The target was the bacterial addiction module toxin RelE.

Target sequence: MARKWKVYYYSESEDEESEIEIFINSKDDRNQAKILAWIEKLEELGPNLPRPYADILKDGIHELRIKLSGDQVRILYFFCYKDYVILTNQFIKRSDKVPKSEIDKAVKRREKFLKKYPEKEIGKLLS

Starting binder sequence: MSLYDQVLRAYIKYVLRKRRYKNYLFYHGGNGSSPTSLELLKEVRESKEILEKALERYRKEEEQ

Predicted structure:
């Protein structure tokens, strides 16, 4: 029986639509389906999602790699607690390197998320 | 729009609604009783019904 990872989108506030959701909604049907399918794969496999579809960057930030209509899309994420995955931000990779600013953004969002939602609060959300 | 495209669009909408509902509950303490929670759940159920009907139409066309 496969264990599922709990994948959520980062939100700046409880009542704001996430940047990830806005990004997905901006795509045509076929690209939306592709993004959603890879998010489901991340839910199934978590840290076992293999290269070239995922990779570890630095400071605990991971990337999900998706090719959309010729674009090299990256969705950054981190693991926390027992089995959570939080998708923080996305970008289109236009060079050989992941921009430091995108990694820094993911790190800052992780810090904000963990401060606002400590593990004891997260357990209550899943009940 | 083809029957296949109808199924694809309905599937995507259903998945997006499910993820929106799941993400909302996550940030709102799992409160399934709020008016917003009930509205989002209604949207999930409606999109699921649309998908099921689209699948049924597709299956019947295949049988012909």
């Amino acid at each position: 029986m496969a264990r599922k990872w709990k994948v959520y989108y980062y939100s700046e506030s409880e009542d704001e639509e996430s940047e990830i959701e806005i990004f997905i909604n901006s795509k045509d049907d076929r690209n939306q389906a592709k993004i959603l399918a890879w998010i489901e794969k991340l839910e199934e496999l978590g840290p076992n999602l293999p290269r070239p579809y995922a990779d570890i960057l630095k400071d605990g930030i991971h990337e999900l790699r998706i090719k959309l209509s010729g674009d090299q899309v990256r969705i950054l994420y981190f693991f926390c607690y027992k089995d959570y995955v939080i998708l923080t931000n996305q970008f289109i990779k236009r060079s050989d390197k992941v921009p430091k600013s995108e990694i820094d953004k993911a790190v800052k969002r992780r810090e904000k998320f963990l401060k606002k939602y400590p593990e004891k609060e997260i357990g209550k959300l899943l009940s | 729009m083809s029957l296949y495209d109808q199924v694809l669009r309905a599937y995507i909408k259903y998945v997006l609604r499910k993820r929106r509902y799941k993400n909302y509950l996550f940030y709102h303490g799992g409160n399934g009783s709020s008016p917003t929670s009930l509205e989002l759940l209604k949207e999930v159920r409606e999109s699921k019904e649309i998908l099921e009907k689209a699948l049924e139409r597709y299956r019947k066309e295949e049988e012909q």

All structures and mutation effects described here were computed predictions, not measurements.

The first trial introduced L8F into the binder's first helix and was predicted to help binding. L8 had only grazed target A33, whereas F8 packed against target D29, R30 and A33. The larger aromatic ring probably covered a helical surface that leucine could hardly reach. L8F entered the parent sequence, the best design so far and the baseline for subsequent mutations.

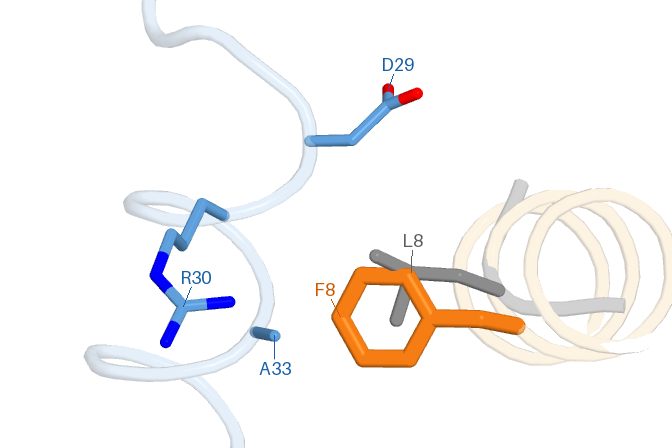
L8F beside target D29, R30 and A33, with the old side chain gray, the new one orange and target residues blue. Here and below, any dashes link polar atoms that lie close in one sampled model; only those that persist from model to model count as bonds in the text.

R20H/F26W was modelled as a much looser binder than the parent sequence and was discarded. In the parent, binder R20 lay against target E21, and binder F26 sat among target Y8, Y84, I86, F113 and I122. The variant could not be placed reliably on the target. Tryptophan may have been too large for this hydrophobic pocket, or histidine a poor partner for the acidic E21, but the two effects were not separated.

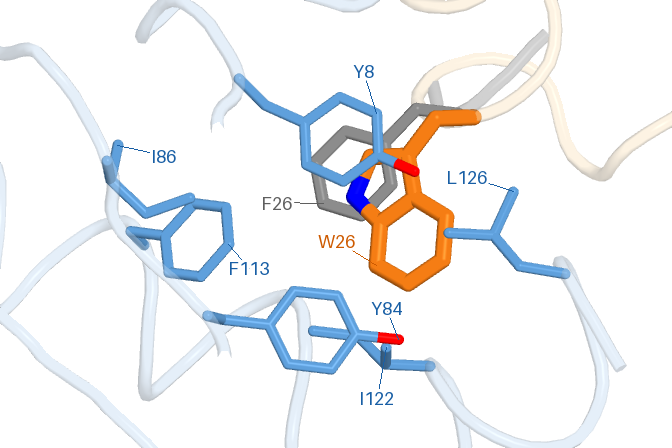
F26W, laid onto the earlier design's pose, among target Y8, Y84, I86, F113, I122 and L126.

Relative to the parent sequence, R19Q weakened the predicted association and was not retained. Binder R19, in the first helix, had formed a hydrogen bond to the backbone of target V7 and a salt bridge with target E43. The shorter, neutral glutamine made neither and instead packed against target Y9. A new hydrogen bond from binder H28 to target D15 apparently did not compensate.

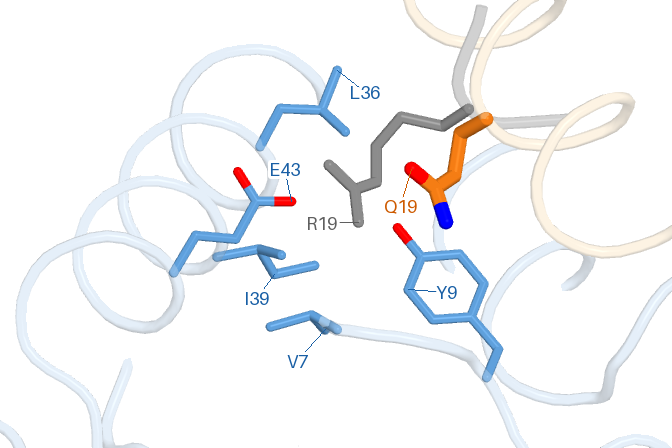
R19Q with target V7, Y9, L36, I39 and E43.

With I12M applied, binding was expected to weaken sharply, and the parent sequence was kept. Binder I12 had packed against target Q32 and A33, but methionine held only A33. Along the same helix, binder F8 and R9 lost their packing on target D29, and binder V15 lost target L36. This spread suggested that the long, flexible side chain disturbed the seating of one helix against the other.

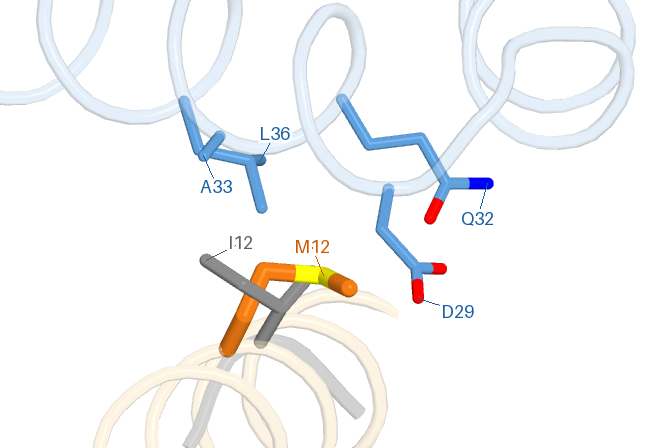
I12M with target D29, Q32, A33 and L36.

F8M/V15A kept predicted affinity at about the parent's level and was not carried forward. M8 made no persistent contact where the ring had covered target D29, R30 and A33, and A15 retained only marginal contact with target L36. Meanwhile, binder Y11 gained a hydrogen bond to target E40, and binder I12 packed against target D29. These gains may have offset the losses.

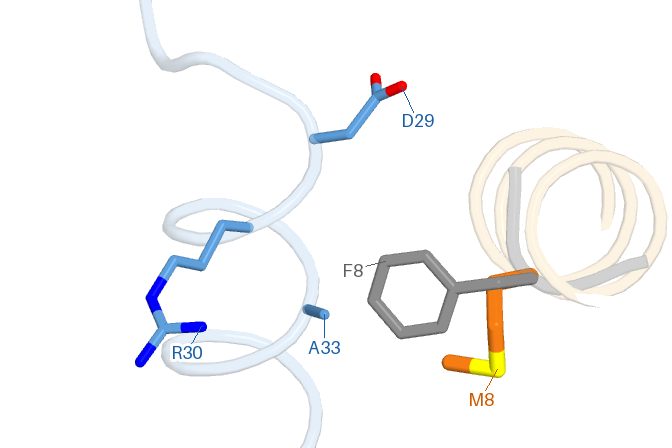
F8M with target D29, R30 and A33.

Weaker binding was computed for R9D, which was set aside. Binder R9 had both packed against target D29 and formed a salt bridge with it. Aspartate preserved packing but placed one negative charge beside another, so an attraction was probably exchanged for a repulsion.

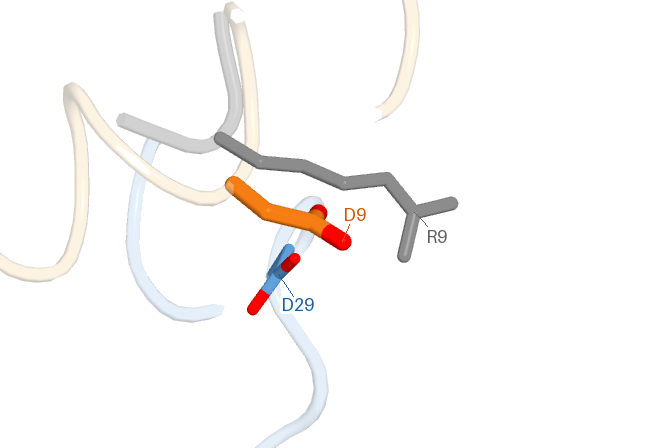
R9D with target D29.

For this binder, R9K/R19K was predicted to hinder binding and was not adopted. Both lysines maintained the salt bridges, K9 with target D29 and K19 with target E43. However, K9 no longer packed against D29, and K19 lost the hydrogen bond to the target V7 backbone while gaining contact with target L36. Charge alone therefore seemed insufficient at one or both positions, since lysine lacks arginine's broad, flat hydrogen-bonding group.

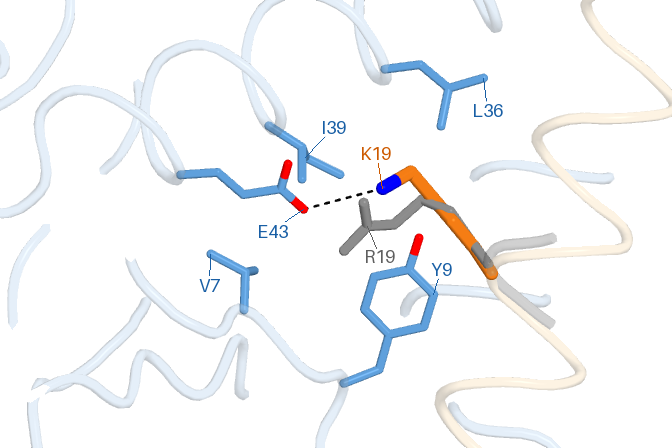
R19K with target V7, Y9, L36, I39 and E43.

The R9L/L16M variant was modelled as looser than the parent sequence and was also dropped. L9 still touched target D29 but could not form a salt bridge, and binder F8 lost its packing on that residue. At binder position 16, leucine had rested on target L36, whereas methionine lay against the polar target residues N25 and Q32. The lost charge pair, the lost hydrophobic contact or both could have been responsible.

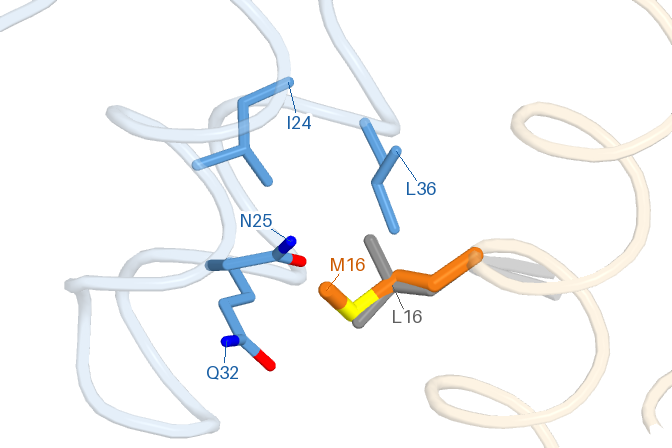
L16M with target I24, N25, Q32 and L36.

N23I greatly weakened the predicted association relative to the parent sequence, which remained in place. Binder N23, in the first helix, had packed against target Y9 and hydrogen-bonded to its backbone. No dependable bound structure emerged for the variant. Isoleucine has no polar side-chain group and branches close to the backbone, so it may have left the edge of this target strand without a partner or crowded it.

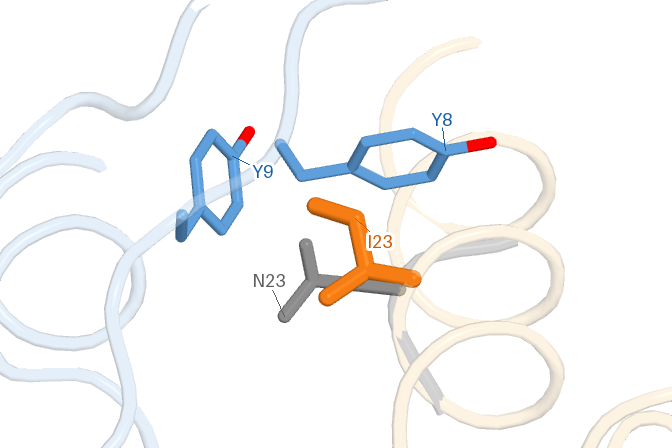
N23I, laid onto the earlier design's pose, with target Y8 and Y9.

When K22E/N23Q was applied, binding was expected to strengthen. Binder K22 had packed against target Y8 and paired with target E43, whereas E22 formed a salt bridge with target R3. Q23 preserved both the packing on target Y9 and the backbone hydrogen bond, consistent with a preference for an amide there. Binder I12 also gained contact with target L36. Binder R19 now lay near the like-charged target R3, a repulsion that E22 may have eased. Neither mutation was tested alone, and both entered the parent sequence alongside L8F.

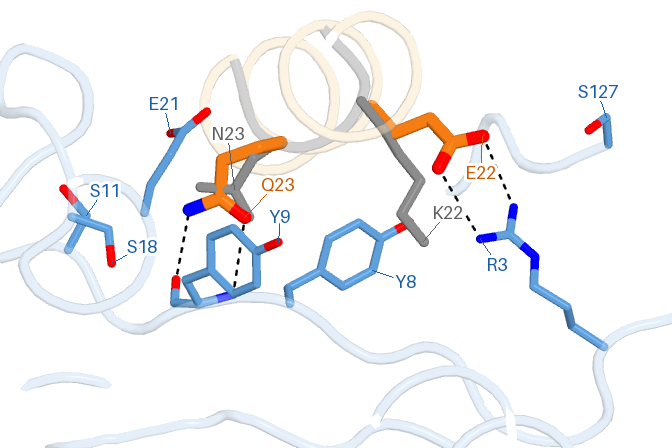
K22E/N23Q with target R3, Y8, Y9, S11, S18, E21 and S127.

Against this updated parent sequence, S33E lowered predicted affinity and was rejected. Position 33 lay in a binder loop, and neither serine nor glutamate made lasting contact with the target. The contacts did not explain the decline.

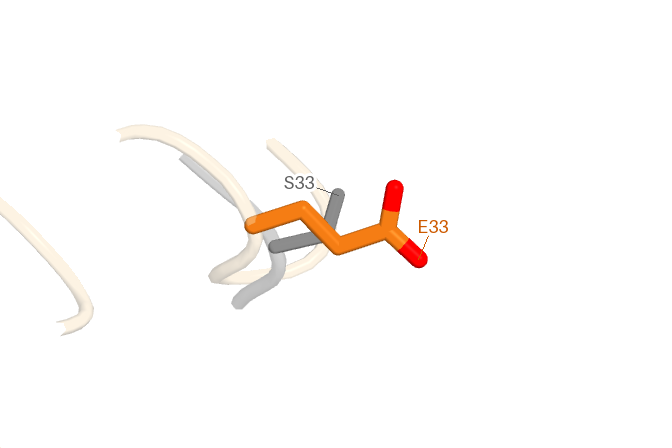
S33E, with no target residue close enough to be drawn.

Essentially unaltered binding was computed for R9K/V15I, and the parent sequence stood. K9 kept the salt bridge with target D29 without arginine's additional packing, while I15 rested on target L36 as valine had. Binder R20 lost its salt bridge with target E21 at no evident net cost. Both mutations conserved the character of their side chains, which probably explained the tolerance.

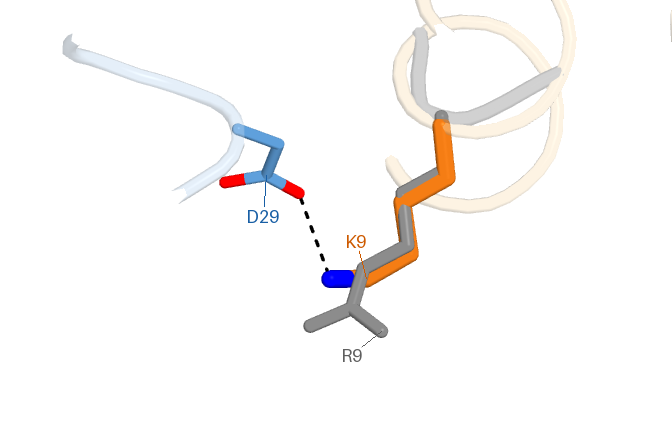
R9K with target D29.

R9K alone was predicted to be binding-neutral and was not carried forward. Lysine again gave up the packing on target D29 but kept the salt bridge. Together with the results for aspartate and leucine, this suggested that positive charge was the main requirement at binder position 9. It also pointed to R19K as the likelier liability in R9K/R19K, although that pair had been tested in an earlier parent.

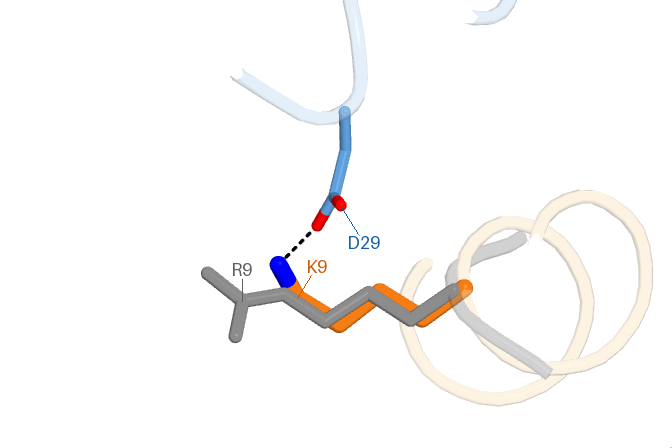
R9K on its own, beside target D29.

R17K/L51F was modelled as on par with the parent sequence and was not kept. Binder positions 17 and 51, in the first and second helices, did not engage the target consistently before or after mutation. Hydrogen bonds from binder R19 and H28 to the backbones of target V7 and E14, respectively, were lost. The neutral result cautioned against attributing an outcome to any one such bond.

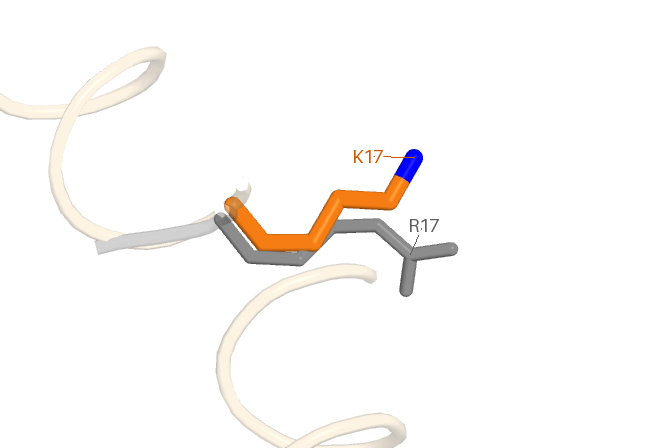
R17K, with no target residue close enough to be drawn.

I12V did not appreciably alter the predicted association, so the parent sequence was unchanged. Valine kept target Q32 and A33 but no longer reached target L36, and binder L16 gained contact with Q32. The contrast with methionine suggested that a compact, β-branched shape mattered more than length at this position.

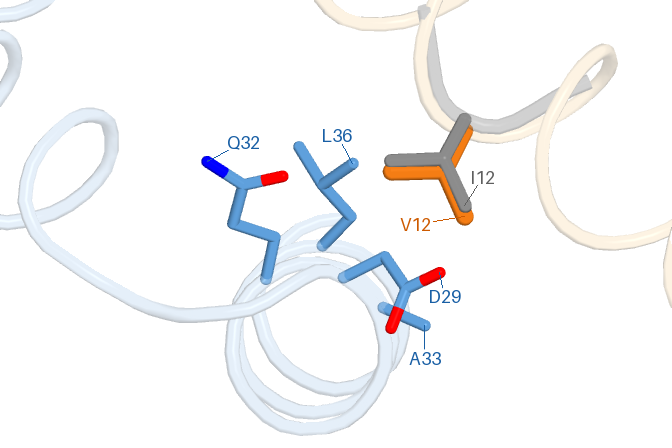
I12V with target D29, Q32, A33 and L36.

With V15I/R59K applied, binding was expected to persist at about the same strength, and neither mutation was retained. I15 packed against target L36 just as V15 had, so its extra carbon found no new partner. Binder position 59, in the second helix, had no stable target contact as either arginine or lysine.

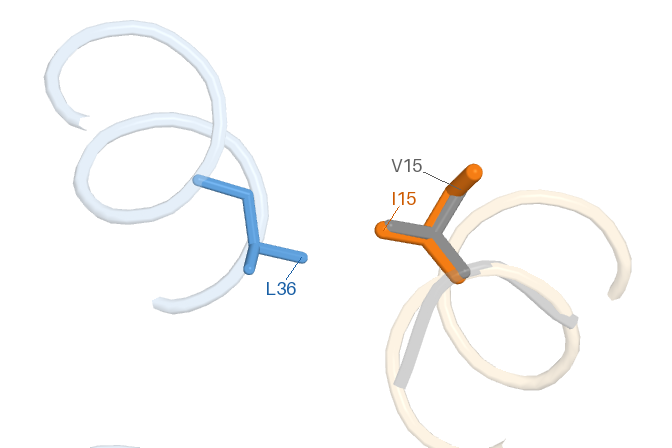
V15I with target L36.

Compared with the parent sequence, L16Y/R19E lowered predicted affinity severely and was discarded. Binder L16 had packed against target L36, while binder R19 had hydrogen-bonded to target Y9 and the V7 backbone and paired with target E43. The variant yielded no trustworthy binding pose. Glutamate would have removed arginine's hydrogen-bond donors and faced the like-charged E43, and tyrosine may have been too bulky beside L36. Their separate contributions remained unknown.

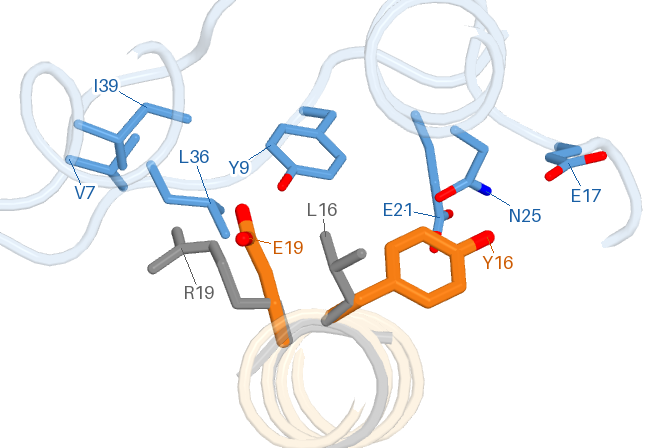
L16Y/R19E, laid onto the earlier design's pose, with target V7, Y9, E17, E21, N25, L36 and I39.

The best design overall carried L8F/K22E/N23Q. It was predicted to bind far better than the starting binder, and its interface was modelled with confidence.

Final binder sequence: MSLYDQVFRAYIKYVLRKRRYEQYLFYHGGNGSSPTSLELLKEVRESKEILEKALERYRKEEEQ

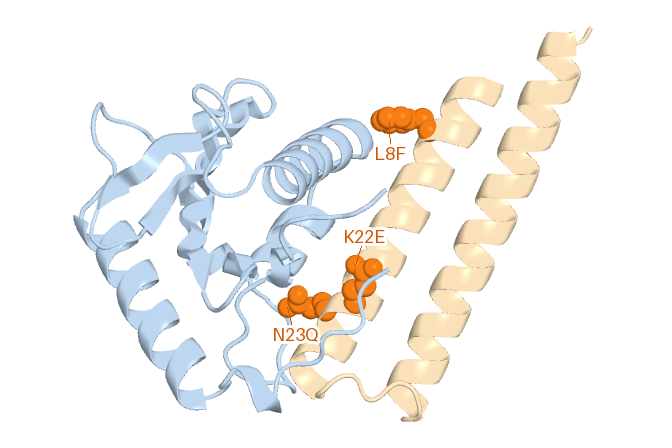
The final complex, with the target pale blue, the binder pale orange and side chains that differ from the start shown as orange spheres.

Taken together, the predictions favored a binder whose first helix spanned two target surfaces. Against the target helix running through D29 and L36, they favored phenylalanine over leucine at binder position 8, a positive charge at 9 and a β-branched hydrophobic residue at 12. Valine or isoleucine served at 15, and leucine remained the best-supported choice at 16. Near the target strand containing V7 to Y9, they favored arginine at binder position 19 to reach target E43, and glutamate at 22, facing target R3, combined with glutamine at 23 to hydrogen-bond to the strand's backbone. Binder R20 paired with target E21, and binder F26 occupied the hydrophobic pocket. Binder Y27 and H28 contacted the target loop around S11 and E14 but were never varied.

The predictions argued against aspartate at binder position 9, methionine at 12, glutamine at 19, isoleucine at 23 and glutamate at 33. R20H/F26W, R9K/R19K, R9L/L16M and L16Y/R19E were disfavored as pairs, which counselled caution in enlarging the packed hydrophobic residues at 16 and 26 or replacing the arginines at 19 and 20.